A minibinder against a Clostridiaceae phage head-tail connector protein

The target is a phage head-tail connector protein from Clostridiaceae, or possibly one domain of it, and the binder is a 92-residue miniprotein.

Target sequence: MELKELIKLELKHLNIEASDEIIELELEKAKIDICTYCNILEVPLGLKNTLVNITLGYINSKINGSDDENLKSIQEGDTTLTFNSKESTSKEVVFNNNIKVLNKFRTLSF

Starting binder: SLNETVSARSLDKNAMIIEVNGFTFIFRLIKEDPPTYSLSDEDGNESRLPEDVEIEPVKGSLLLRNYKTGRLLIFIKDKDGNVVEARIELLQ

This is the structural model for those sequences.
């Protein structure tokens, strides 16, 4: 199944409406971000699911972003502090949630 | 002049941690005859050398030549085999 068709199927499952143009734009942005972070020319097969996940998160952020991007801080001793406020920050959170997998694909480039 | 960065330190006689343009890898000699090398990330996951990179051990140094980009990485070792300097240069 082509990546674009897979993304459309997942968006339908999530009840997210996105035009073909938005899907292609956010897919390309996700590819560029992955390739820049990993220092590679193209997204390898081992990152296919990661690419889909980041793309879906980017589309959701673009279409449904703003109020759902704010997370409250919870503190008291052994506190987890979470911090979001802007649409661009939401896409940064989407990408950063995948860093552990992405780190496995970083390559030597010179 | 190039605005690229390289650094290195030895982990053991056959391995170094290298940092190249902000990315950190472990470069290891795994077999001596013929010389065979591996590259991994910081967690030990296998990584890939670019296809156009030639690895040349010379007396006191290890050279990585990238013929596609025209770049040369030079790792200089002391008498004990520890890396003491790393440079990136243009191939001549």
């Amino acid at each position: 199944m082509e990546l674009k068709e897979l993304i459309k199927l997942e968006l339908k499952h999530l009840n997210i409406e996105a035009s073909d143009e938005i899907i292609e734009l956010e897919l390309e942005k996700a590819k560029i971000d992955i390739c820049t972070y990993c220092n590679i020319l193209e997204v390898p097969l081992g990152l296919k699911n990661t690419l889909v996940n980041i793309t879906l998160g980017y589309i959701n952020s673009k279409i449904n972003g703003s109020d759902d991007e704010n997370l409250k801080s919870i503190q008291e001793g052994d506190t987890t502090l979470t911090f979001n406020s802007k649409e661009s920050t939401s896409k940064e959170v989407v990408f950063n949630n995948n860093i552990k997998v992405l780190n496995k694909f970083r390559t030597l480039s010179f | 002049s190039l605005n690229e960065t390289v650094s290195a330190r030895s982990l053991d006689k056959n391995a170094m941690i290298i940092e190249v343009n902000g990315f950190t890898f472990i470069f290891r000699l795994i077999k001596e005859d013929p010389p065979t090398y591996s590259l991994s990330d910081e967690d030990g996951n296998e990584s890939r050398l670019p296809e156009d990179v030639e690895i040349e051990p010379v007396k006191g140094s290890l050279l990585l030549r990238n013929y596609k980009t025209g770049r040369l990485l030079i790792f200089i070792k002391d008498k004990d085999g520890n890396v003491v300097e790393a440079r990136i240069e243009l191939l001549q």

The site on the target comprises helical Thr36 to Cys38, Ile99, Asn103 and Lys104, and loop residues Asn39 and Arg106 to Phe110. All structures and binding effects here are computed rather than measured. Each variant is compared with the baseline, the best design up to that point. The first baseline is the starting binder, which cannot be placed reliably on the target.

1. F23Y+D41E reduces predicted binding. The binder gains a hydroxyl in strand 3 and a longer acid in a loop, but neither design settles on the target, so no contact explains the result.

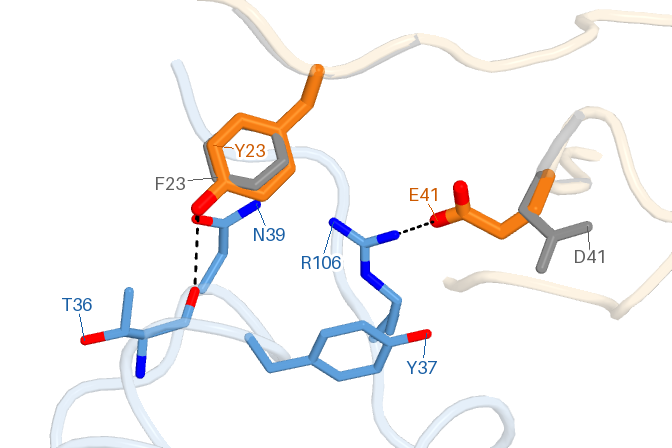
F23Y+D41E near target Thr36, Tyr37, Asn39 and Arg106, with old side chains gray, new ones orange and target residues blue. In every panel, a dashed line is a polar contact in that particular model; only those that persist from model to model count as bonds in the text.

2. D41E+L64Q is expected to give a weaker binder. The longer acid now accompanies a polar replacement for a strand 6 leucine. The binding mode stays uncertain, and the cause is unclear.

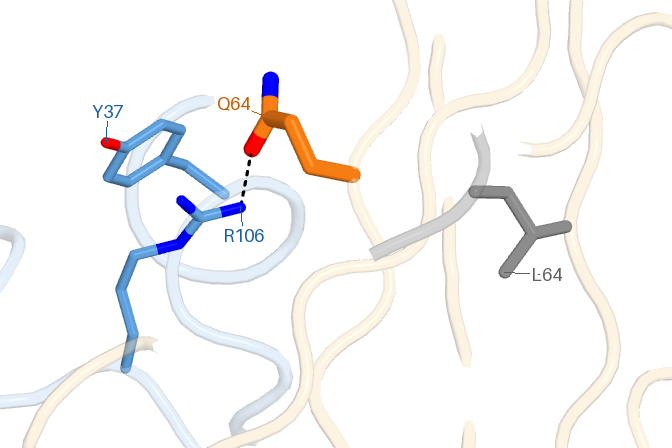
L64Q, with target Tyr37 and Arg106.

3. I18E+N21Y underperforms in silico. It puts a charge in strand 2 and an aromatic ring in the following loop, again without a dependable interface to interpret.

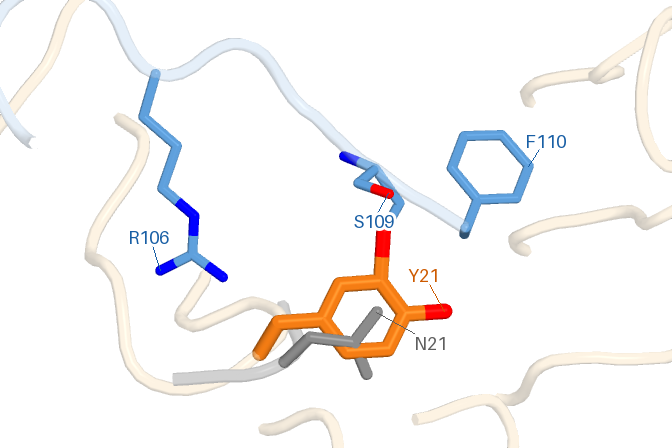
N21Y, with target Arg106, Ser109 and Phe110.

4. E46P+S47Y is predicted to improve binding and becomes the baseline. A defined complex appears: binder Pro46 rests against target Asn103, while binder Tyr47 hydrogen-bonds to target Arg106 and lies against it and Thr107. Proline may stiffen the loop, and tyrosine offers both a broad face and a polar tip, though their contributions cannot be separated.

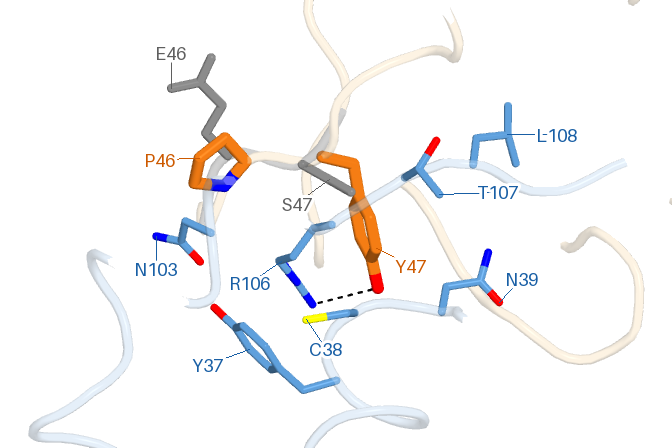
E46P+S47Y, with target Asn103, Arg106 and Thr107.

5. With F23H+P50A, predicted binding is greatly improved, and both substitutions are kept. Binder His23 sits against target Asn39 as the phenylalanine did, and Ala50, like the proline, only grazes target Thr107 and Leu108. These contacts do not explain the gain. Histidine may better suit a polar neighbor, or alanine may help by providing the backbone NH that proline lacks.

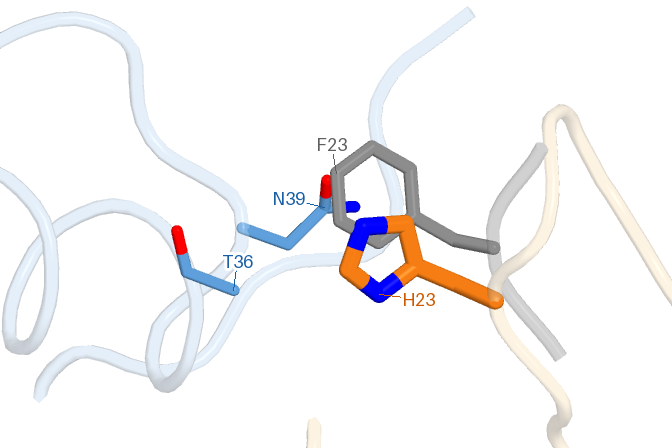
F23H, with target Thr36 and Asn39.

6. E4N+N66I is expected to be a much weaker binder, and the complex is no longer well defined. Binder Glu4 has no consistent target contact, whereas Asn66, in strand 6, touches target Phe110 and hydrogen-bonds to its backbone. Position 66 is thus the likelier cause, perhaps because a branched, nonpolar side chain fits poorly there.

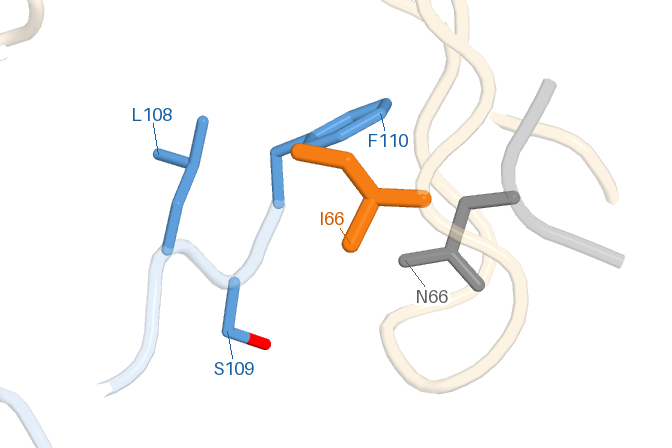
N66I, with target Leu108, Ser109 and Phe110.

7. T69Y is predicted to impair binding severely. The binder's loop threonine lies against target Phe110 and hydrogen-bonds to its backbone, but tyrosine makes only glancing contact. Binder Val20 also shifts from target Leu108 to Phe110. The ring is probably too large for this close approach.

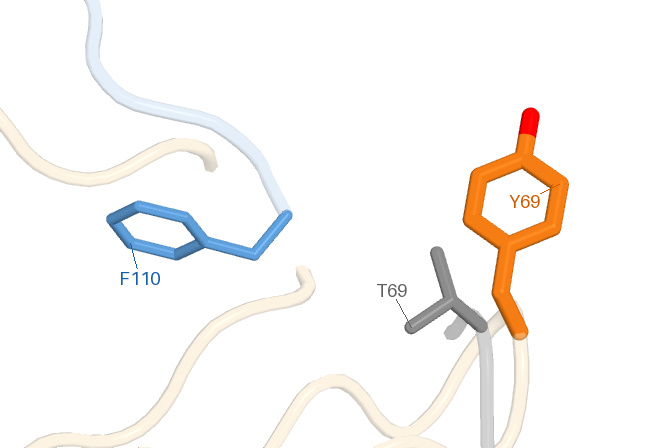
T69Y, with target Phe110.

8. D41L+N45Q underperforms badly in silico, leaving no reliable binding mode. In the baseline, binder Asp41 forms a salt bridge with target Arg106, and binder Asn45 hydrogen-bonds to target Asn103 and, through its backbone, to Arg106. Leucine cannot pair with a charge and glutamine moves the amide outward, so either could be responsible.

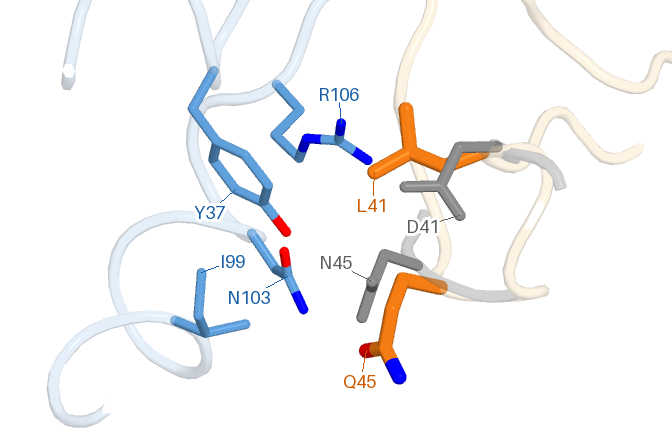
D41L+N45Q, with target Asn103 and Arg106.

9. N66H is expected to give a stronger binder and is carried forward. Histidine stays against target Phe110, although binder positions 66 and 69 both lose their hydrogen bonds to its backbone. Elsewhere, binder His23 gains a bond to the target Thr36 backbone and Ala50 meets target Ser109, while binder Val20 and Leu49 leave target Leu108. The gain may reflect this overall resettling.

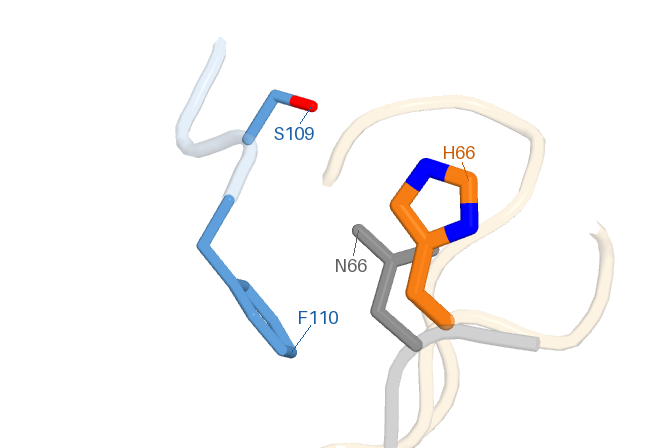
N66H, with target Ser109 and Phe110.

10. R71P sharply reduces predicted binding. Binder Arg71, in strand 7, lies against target Phe110, and with proline the placement becomes uncertain. Proline removes the long side chain and probably disturbs the strand as well.

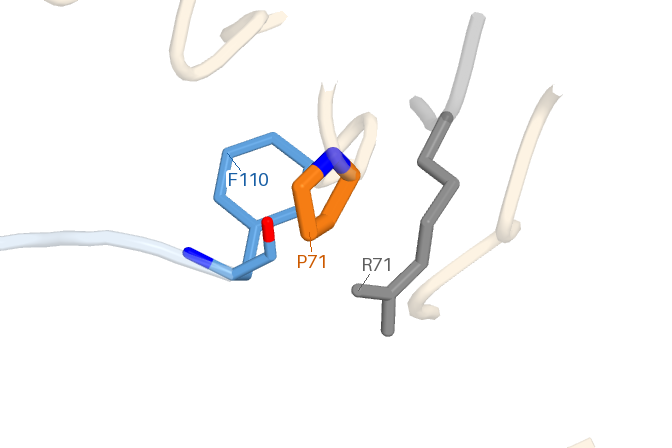
R71P, with target Phe110.

11. H66V+I88W is predicted to impair binding heavily, and no dependable complex remains. Binder His66 and Ile88, the latter in strand 8, both contact target Phe110. Valine recalls the branched isoleucine tried at 66, and tryptophan may crowd the target's ring, but neither is tested alone.

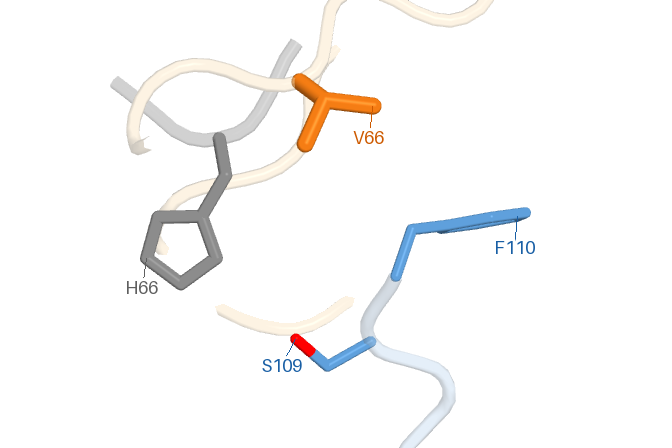
H66V, with target Ser109 and Phe110.

12. With Y47A+L72E, predicted binding is greatly reduced. Binder Ala47 only brushes target Arg106, losing tyrosine's hydrogen bond and its contact with Thr107. Binder Asn45 loses its bonds to target Asn103 and Arg106, and a new salt bridge from binder Glu42 to Arg106 does not compensate. Position 72 hardly reaches target Phe110 either way, which points to the missing tyrosine, though a charge in strand 7 could also affect the fold.

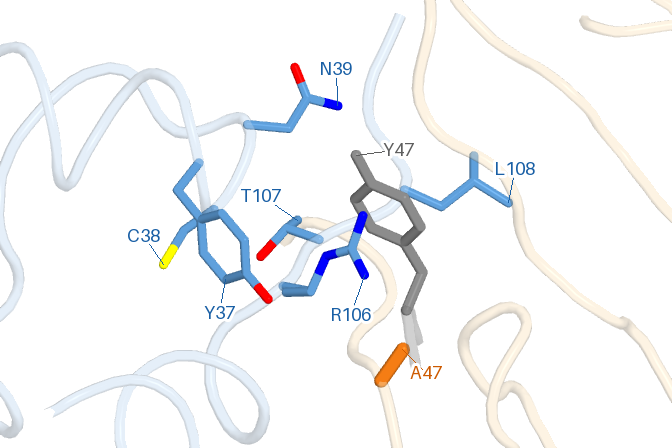
Y47A, with target Arg106, Thr107 and Leu108.

13. R48W+V53I is expected to bind far more weakly, and its placement is unreliable. Binder Arg48 hydrogen-bonds to the target Lys104 backbone and pairs main chain to main chain with Arg106 and Leu108. Binder Val53, in strand 5, touches target Phe110. Added bulk at either position might disrupt the fit.

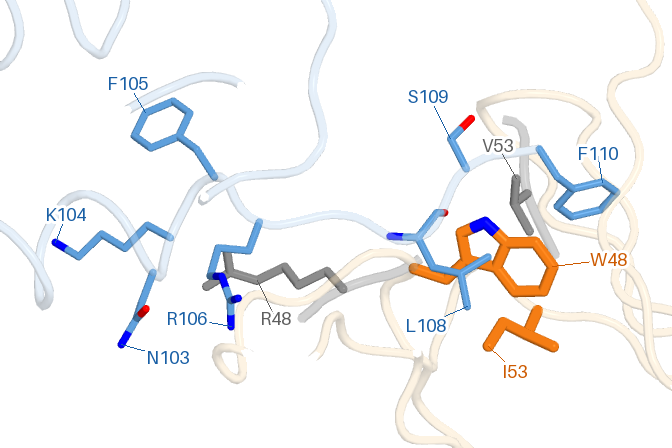
R48W+V53I, with target Lys104, Arg106, Leu108 and Phe110.

14. H66N+L72V leaves predicted binding essentially unchanged, and the baseline keeps His66 and Leu72. Binder Asn66 and Thr69 regain their bonds to the target Phe110 backbone, while those from binder His23 to target Asn39 and from the Pro46 backbone to target Arg106 disappear. Position 72 stays marginal, and the gains and losses may cancel.

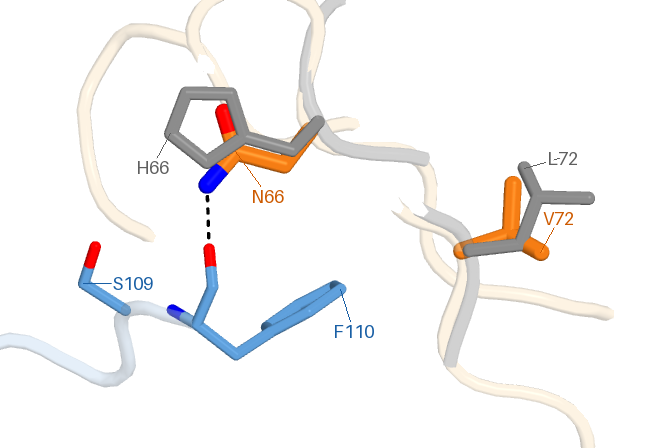
H66N+L72V, with target Ser109 and Phe110.

15. R48Q is predicted to impair binding. Glutamine preserves the main-chain pairing with target Arg106 and Leu108 but loses the bond to the Lys104 backbone. Binder His23 also loses its bonds to target Thr36 and Asn39. Arginine's reach and charge probably suit the backbone carbonyls at the end of the target helix.

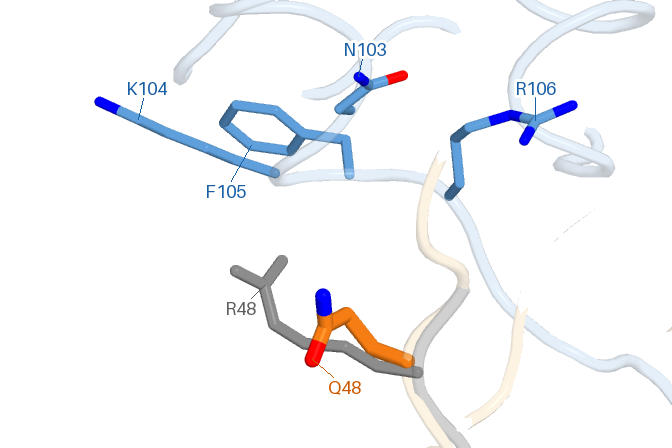
R48Q, with target Asn103, Lys104 and Arg106.

16. A50N+R71F underperforms by a wide margin in silico, with no settled binding mode. Binder Ala50 pairs with the target Leu108 backbone and touches Ser109, where asparagine may be too large. At binder position 71, a rigid ring may not reproduce arginine's fit against target Phe110. Either could account for the loss.

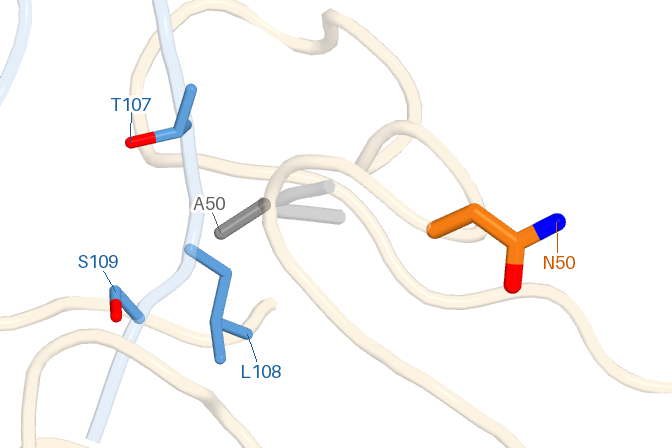
A50N, with target Thr107, Leu108 and Ser109.

17. With P46R+H66Q, a much weaker binder is expected. Binder Gln66 adds hydrogen bonds to target Ser109 and the Phe110 backbone. However, binder Arg46 scarcely meets target Asn103 and lacks proline's backbone bond to Arg106, and binder His23 lets go of target Thr36 and Asn39. Losing the proline plausibly costs more than the new bonds return.

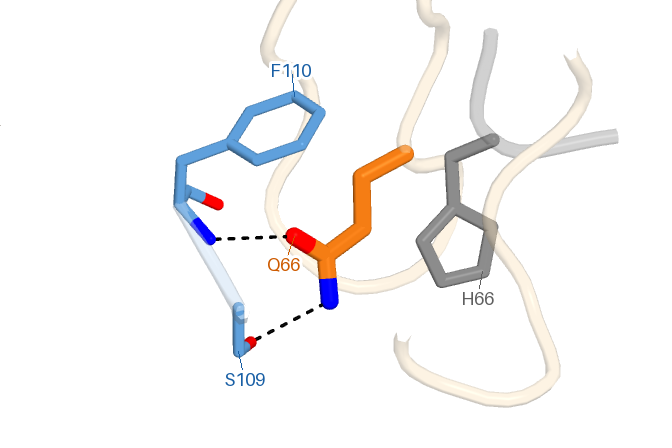
H66Q, with target Ser109 and Phe110.

18. V20H+H66N outperforms the baseline in silico, and both substitutions are kept. In strand 2, binder Val20 only skims target Ser109 and Phe110, whereas His20 packs against Leu108 and Phe110. Binder Asn66 and Thr69 again bond to the Phe110 backbone, and binder Leu49 returns to target Leu108. Since H66N brings no gain alongside L72V, the larger side chain at 20 is the likelier source, though it is not tested alone.

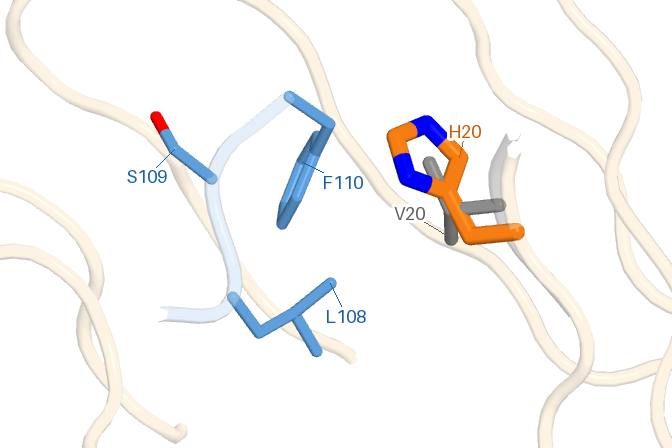
V20H, with target Leu108, Ser109 and Phe110.

This last variant is the best overall. It carries V20H+F23H+E46P+S47Y+P50A, has a confidently modelled interface, and is predicted to bind far better than the starting design.

Final binder: SLNETVSARSLDKNAMIIEHNGHTFIFRLIKEDPPTYSLSDEDGNPYRLAEDVEIEPVKGSLLLRNYKTGRLLIFIKDKDGNVVEARIELLQ

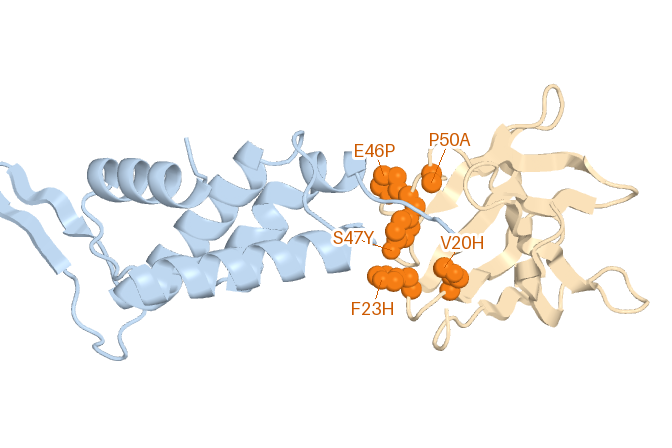
The final complex, with the target pale blue, the binder pale orange and side chains that differ from the start as orange spheres.

The predictions favor a binder that grips the target's Arg106 to Phe110 stretch by both backbone and side chains. Binder residues 48 and 50 supply the main-chain pairing, with arginine preferred over glutamine at 48 and a small alanine at 50. Target Arg106 is served by an acid at binder position 41 and a tyrosine at 47, while Asn45 and a rigid Pro46 meet target Asn103. Binder His23 offers a polar ring to target Asn39.

The target's two hydrophobic side chains call for close packing. Leu108 is covered by binder His20, Phe25, Leu39 and Leu49, and Phe110 by binder His20, Val53, Leu64, Arg71, Leu73 and Ile88. Beside the Phe110 backbone, the models favor compact polar residues on the binder: asparagine or histidine at 66 and threonine at 69.

The clearest substitutions to avoid are tyrosine at 69, proline at 71 and glutamine at 48. Evidence from paired substitutions also argues against branched hydrophobic residues at 66, extra bulk at 48, 50, 53 or 88, and giving up Asp41, Asn45, Pro46 or Tyr47.